Student: The target is RNA 2',3'-cyclic phosphodiesterase: MSKRLFVSIDLDGLAEAIAAVQDRFEGASGLNVVDPEQAHVTLKFLGDTDPDRLPELTDELTVAVEESGVAPFEARFGGLGAFPSEEYITVVWVGVREGGAAMIDLHDAIEDRTVAMGFDPADHDFTPHVTVARMDHAGGKEQVQTVLREADPSVGPLDVTDVRLTESVLTDEGPEYSTLESFEL

The starting nanobody, numbered sequentially along its chain, is: EVQLVESGGGLVKPGGSLRLSCAASGFTFSDYIMAWFRQAPGKEREFVSAIFFSGSTDYADSVKGRFTISRDNAKNSLYLQMNSLRAEDTAVYYCAREKTPDGYHFYDPGLYWGQGTLVTVSS

Modelled complex:
């Protein structure tokens, strides 16, 4: 039985600030906000993973975090964007204003080791971001585009002291996350 | 292996119609948002249309009212009906699929692309 895994920096204590960003999109048809208590930066998506591999994965992530050379740092988030693009929106996100270089260093070290284990390489350059909403349909697309162009929210600061291996279980009410391991910086 | 194979392109006169097809394999087709993009010579690839899980659709402004996206989940197929074609619709048309089926999380914002089918609109 596989576990669906990713490596993350969690936005502990910032749920109210994330919810305030989400409120800017109120009334946008087809846009569903994520649970603000679950806001995070994904450093690496691992996907369906055999639980028998968890000891090796944990060991490799410990080494990756150490080799990154990243010490605890302050992150600040702000600005809005969309994936795949502003013209075709499936995900709405808040960007990273401070701490992005550290996040990239963590991503690169984790990427190198997990790919060497046989996990899929990332298809695109890593862009640190926090997903805040997704589109179920495009009815509110123009309203979303207007907010993306006009709003410039700020979220944070966040003291980043660890990286987490997170399991995702999709339920009838959306994904539920649990931390399998934490890796101190 | 994920495969997306486009067909139905060709030469058509302005005002004409074509129907593009995309045959999908290697994944559970009904779980994914599917889209069409196009790339004219010397230009960047641009969004044309998408169809969401619910069956709702989105269109670029330049094609609204002329193009219709549809899907047949039983046949693992995506379609684009193109009517009232114009010279500016000349492009290679690509079928695209989202990278992950989790509509709540996009961990990798990439798209899978087909090889494309050429549409030429010319007198």
């Amino acid at each position: 039985m596989s576990k669906r895994l990713f490596v993350s920096i969690d936005l502990d204590g910032l749920a109210e600030a994330i919810a305030a960003v989400q409120d800017r999109f109120e009334g946008a048809s087809g846009l569903n906000v994520v649970d603000p208590e679950q806001a995070h930066v994904t450093l690496k998506f691992l996907g369906d993973t055999d639980p028998d591999r968890l000891p090796e994965l944990t060991d490799e992530l410990t080494v990756a975090v150490e080799e990154s050379g990243v010490a605890p740092f302050e992150a600040r988030f702000g600005g809005l964007g969309a994936f795949p693009s502003e013209e075709y929106i499936t995900v709405v996100w808040v960007g990273v204003r401070e701490g992005g270089a550290a996040m990239i260093d963590l991503h690169d070290a984790i990427e190198d080791r997990t790919v060497a284990m046989g996990f899929d390489p990332a298809d695109h350059d890593f862009t640190p971001h926090v997903t805040v909403a997704r589109m179920d349909h495009a009815g509110g697309k123009e309203q979303v585009q207007t907010v993306l162009r006009e709003a410039d929210p700020s979220v944070g600061p966040l003291d980043v002291t660890d990286v987490r291996l997170t399991e995702s279980v999709l339920t009838d009410e959306g994904p539920e996350y649990s931390t399998l391991e934490s890796f101190e910086l | 292996e994920v495969q997306l194979v486009e067909s139905g392109g060709g030469l058509v006169k302005p005002g004409g119609s074509l129907r593009l097809s995309c045959a999908a394999s290697g994944f559970t087709f009904s779980d994914y948002i599917m889209a069409w993009f196009r790339q004219a010579p010397g230009k960047e690839r641009e969004f044309v249309s998408a169809i969401f899980f619910s069956g709702s659709t989105d269109y670029a402004d330049s094609v609204k009212g002329r193009f219709t996206i549809s899907r047949d989940n039983a046949k693992n197929s995506l379609y684009l009906q193109m009517n009232s074609l114009r010279a500016e619709d000349t492009a290679v048309y690509y079928c695209a699929r989202e990278k992950t089926p989790d509509g709540y999380h996009f961990y990798d914002p990439g798209l899978y692309w087909g090889q494309g089918t050429l549409v030429t609109v010319s007198s």

Tutor: Every structure and outcome here is a computational prediction rather than a measurement.

Student: What happens with F52->D + Y107->L in the binder?

Tutor: F52 rests against target residues M135, D136, H137 and A138, while Y107 has no steady partner. The pair comes out far behind in the prediction, so the start remains the running best. No reliable pose emerges, and neither swap can be blamed alone.

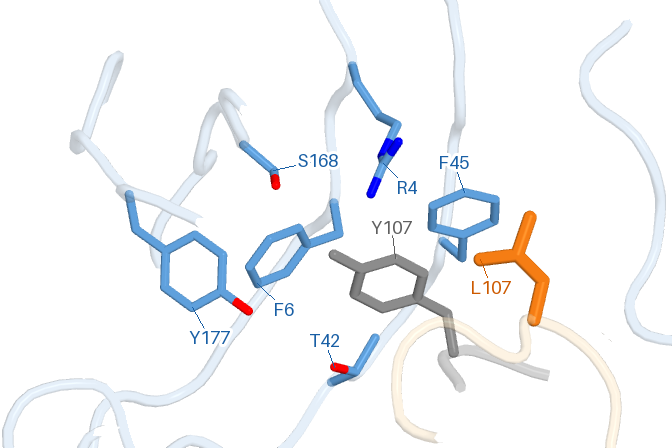
Y107->L is overlaid on the earlier pose, with the old side chain gray, the new orange, and target residues including F6, T42 and F45 blue. Throughout, dashed lines are the polar contacts of just the one model drawn; the text counts only contacts that most of the models share.

Student: And D102->R?

Tutor: D102 forms a salt bridge with target R4. The predicted effect is positive, making this the running best. R102 only grazes R4, but binder Y104 now hydrogen-bonds to it, and binder I33 meets target T90. The benefit may come from this rearrangement rather than from arginine's own contacts.

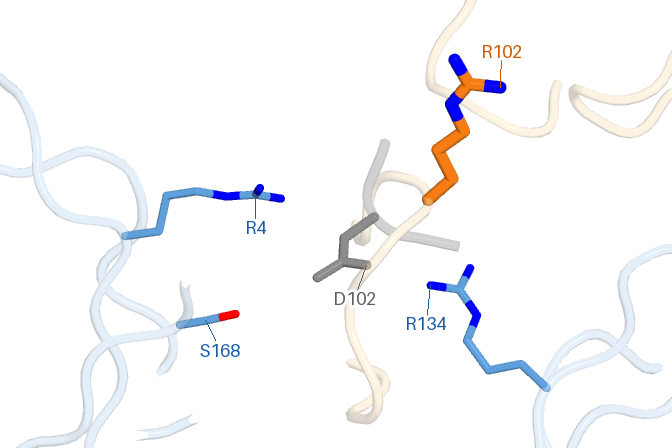
D102->R is shown with target R4, R134 and S168.

Student: With R102 carried forward, what does L111->H do?

Tutor: L111 just brushes target D123. The prediction stays level, so leucine remains. Histidine settles against target P84, a contact that apparently adds little.

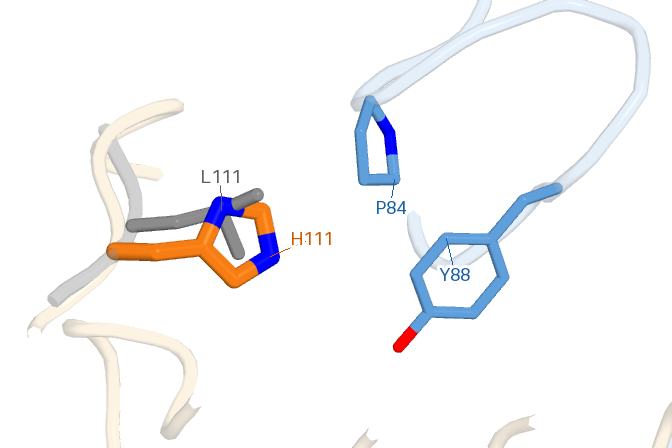
L111->H appears beside target P84 and Y88.

Student: What about F52->E?

Tutor: This CDR2 ring lies against target T90, M135, D136 and H137. The modelled interaction gets much weaker, and F52 stays. Glutamate holds only H137, hydrogen-bonding to its backbone, and other binder residues lose packing against target Y88 and T90. A charged side chain probably cannot replace the ring's broad surface, especially near acidic D136.

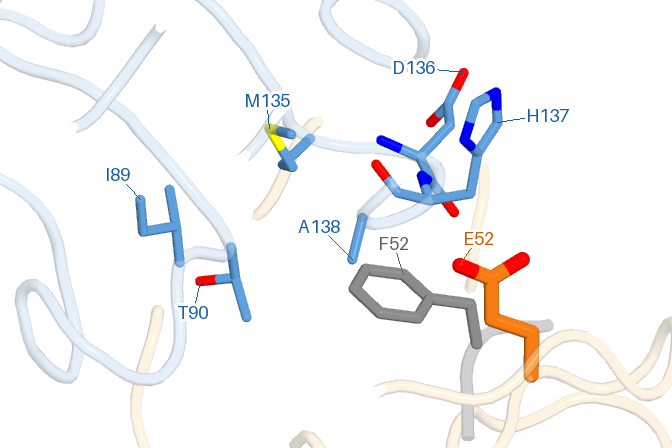
F52->E is drawn with target T90, M135, D136 and H137.

Student: How does D58->W + R102->E fare?

Tutor: D58 touches target A138 and salt-bridges to K141; R102 skims target R4. This step comes out behind in the prediction and is dropped. Tryptophan spreads across target E87, Y88, I89 and M135 but loses the bridge, while E102 hardly reaches R4. The lost bridge, the added bulk or the return of an acid at 102 could be responsible.

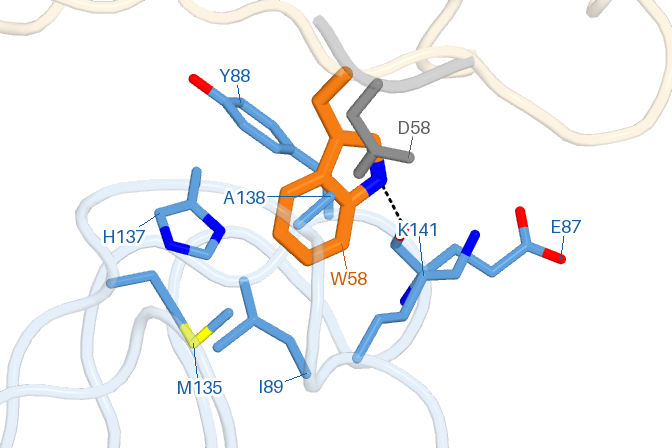
D58->W sits among target E87, Y88, I89, M135 and K141.

Student: And A50->M + Y104->E?

Tutor: A50 touches target Y88. Y104, in CDR3, contacts target R4, F45 and S168, and its backbone bonds to R134. The predicted effect is neutral, so neither is kept. Methionine adds target T90, and glutamate salt-bridges to R4, but binder A35 and E98 lose Y88. Gains and losses may cancel.

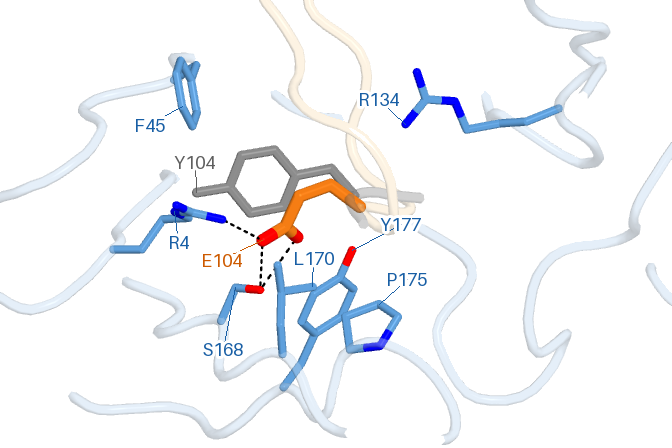
Y104->E is shown with target R4, R134, S168 and L170.

Student: What does H105->A do?

Tutor: H105 lies against target V34, P175 and Y177. The modelled interaction is about as strong as before, and histidine stays. Alanine retains only P175, suggesting that the ring is dispensable.

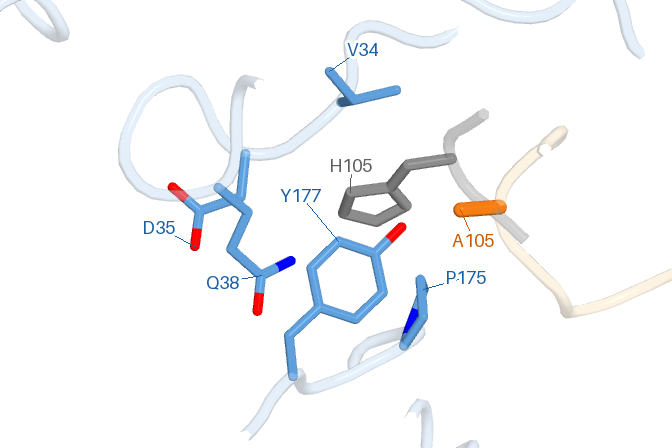
H105->A appears with target V34, P175 and Y177.

Student: And Y107->P?

Tutor: In the running best, Y107 touches target F83 and V91, with a backbone hydrogen bond to H129. The prediction hardly moves, so tyrosine remains. Proline merely brushes H129, and the contacts don't explain why that costs so little.

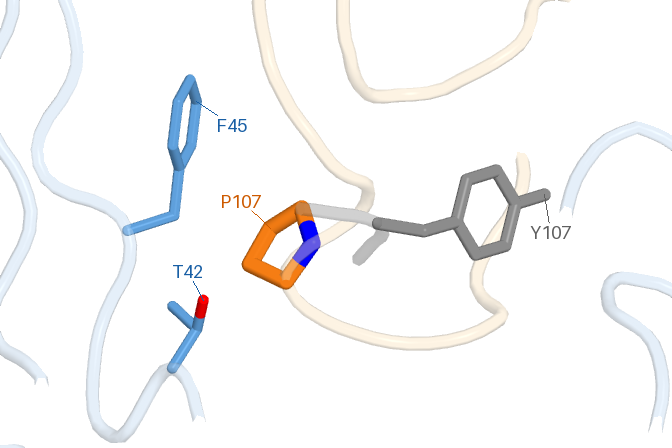
Y107->P is shown near target T42 and F45, with the old binder overlaid on the new pose.

Student: What about E98->N?

Tutor: E98 leans on target Y88 and hydrogen-bonds to it. The variant ties in the prediction and is set aside. Asparagine preserves the bond, so a neutral polar group seems sufficient here.

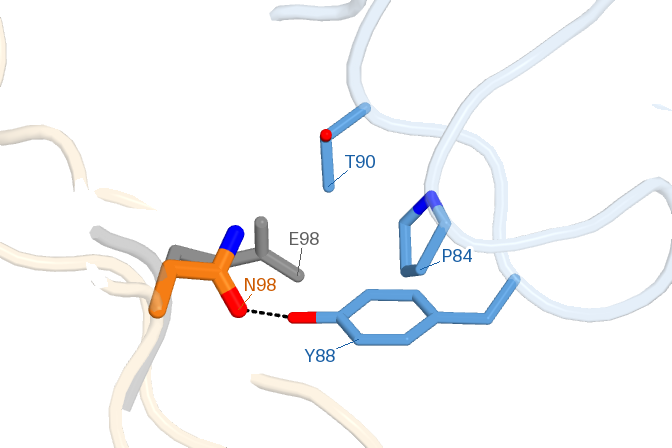
E98->N is drawn with target P84, Y88 and T90.

Student: How about Y112->S?

Tutor: Y112 makes only glancing contact with target D123. There is no clear predicted effect, and the running best stands. Serine finds no steady partner, consistent with a peripheral position.

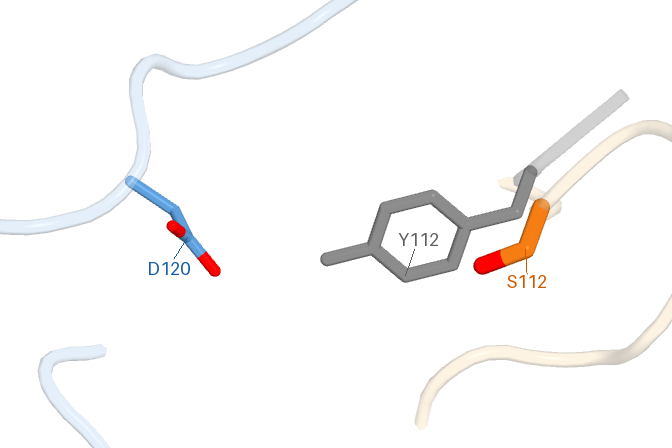
Y112->S appears with target D120.

Student: What comes of S54->G + E98->D?

Tutor: S54 hydrogen-bonds to the backbone of target D136, and E98 to target Y88. The pair comes out ahead in the prediction and becomes the running best. Glycine gives up its contact, while aspartate bonds to both Y88 and target T90. The shorter acid may fit better, or glycine may let CDR2 relax; this step cannot separate them.

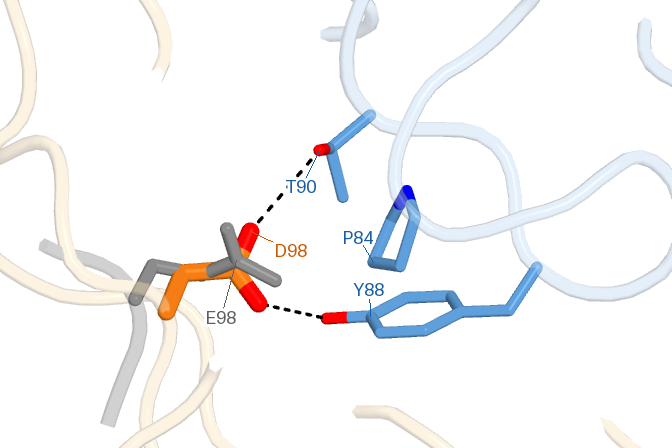
E98->D is shown beside target P84, Y88 and T90.

Student: Building on those, what does D58->S do?

Tutor: D58 still touches target A138 and salt-bridges to K141. The modelled interaction holds steady, and aspartate stays. Serine hydrogen-bonds to K141, while binder S56 engages target H137 and A138, so the bridge appears replaceable.

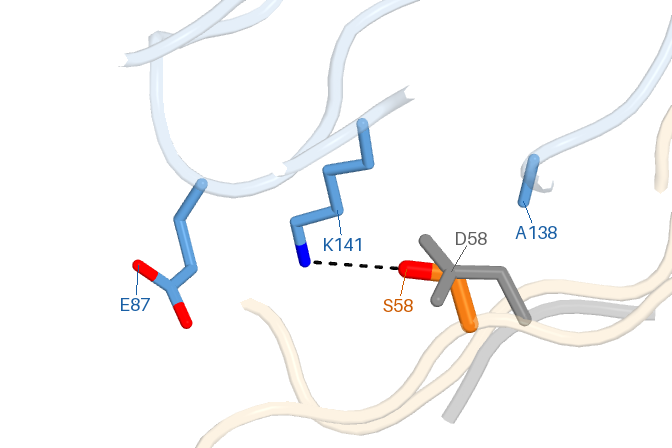
D58->S is drawn with target E87, A138 and K141.

Student: And Y104->Q?

Tutor: Y104 now hydrogen-bonds to target R4, lies against L170, and bonds through its backbone to R134. The prediction is essentially unchanged, so tyrosine remains. Glutamine keeps only the backbone bond. Glutamate keeps it too, suggesting that the main chain matters more here than the side chain.

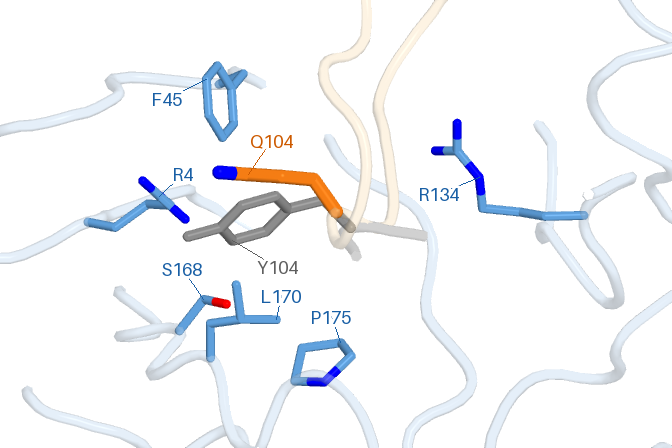
Y104->Q appears with target R4, R134 and L170.

Student: What happens with I33->S + A35->W?

Tutor: Both CDR1 residues touch target Y88, and I33 also meets T90. The predicted effect is strongly negative, and both swaps are dropped. Serine loses contact, and tryptophan lies against target P84 instead of Y88. Stripping away nonpolar surface, crowding the space around Y88, or both could explain it.

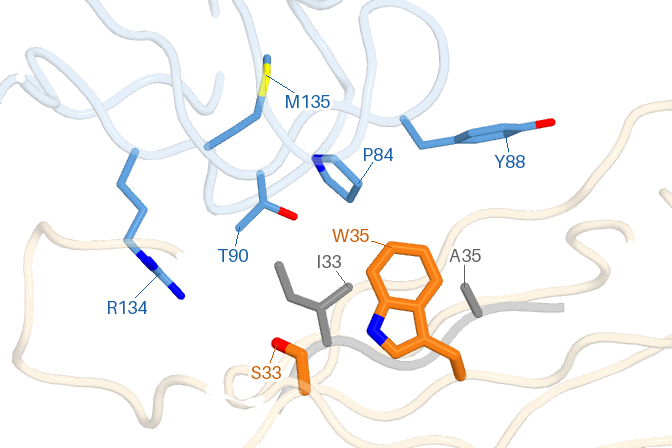
I33->S + A35->W is shown with target P84, Y88 and T90.

Student: How does F106->D fare?

Tutor: F106, in CDR3, rests on target F45. The modelled interaction gets stronger, giving a new running best. Aspartate keeps F45, reaches target F6, salt-bridges to R4 and hydrogen-bonds to S168. Despite its aromatic residues, this patch probably favors an acid because it offers polar partners that phenylalanine cannot satisfy.

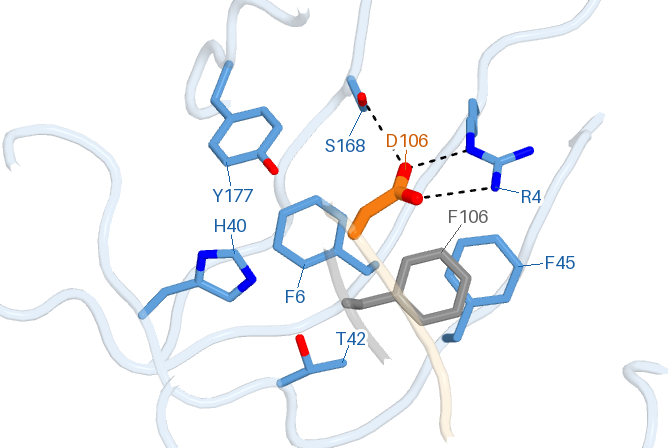
F106->D sits among target R4, F6, F45 and S168.

Student: With D106 in place, what about S56->A?

Tutor: S56 touches target H137 and hydrogen-bonds to the backbone of A138. The two designs come out even in the prediction, so serine stays. Alanine loses the bond and only grazes H137, suggesting that the hydroxyl contributes little.

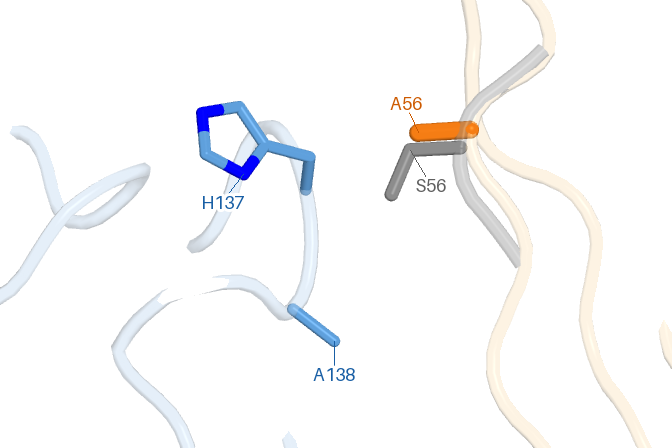
S56->A appears beside target H137 and A138.

Student: Which design is best overall?

Tutor: The one carrying S54->G + E98->D + D102->R + F106->D. It comes out far ahead of the start in the prediction, with a confidently modelled interface. Its sequence is: EVQLVESGGGLVKPGGSLRLSCAASGFTFSDYIMAWFRQAPGKEREFVSAIFFGGSTDYADSVKGRFTISRDNAKNSLYLQMNSLRAEDTAVYYCARDKTPRGYHDYDPGLYWGQGTLVTVSS

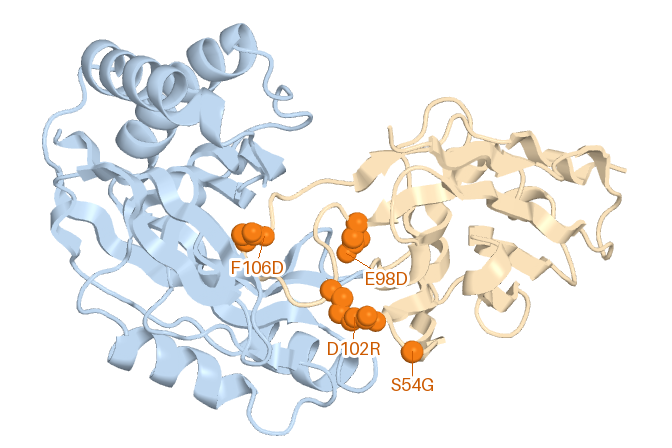
The whole complex shows the target in pale blue and the binder in pale orange, with side chains that differ from the start as orange spheres.

Student: So what does this target want from a binder?

Tutor: The predictions favor a nonpolar cradle for target Y88, formed by binder I33, A35, F37, F47 and A50, and an aromatic ring at binder 52 against the target stretch from M135 to A138. In CDR3, they favor aspartate at 106, facing target R4 and S168, and arginine over aspartate at 102, although arginine itself touches little. Aspartate at binder 98 and glycine at 54 are favored as a pair.

Binder positions 56, 105, 111 and 112 tolerate the swaps tried. So does 104, where each variant keeps the backbone bond to target R134, while 58 accepts serine and 107 accepts proline. The predictions argue against an acid at binder 52, against serine at 33 combined with tryptophan at 35, and against tryptophan at 58 combined with glutamate at 102, even though that tryptophan covers more of the target.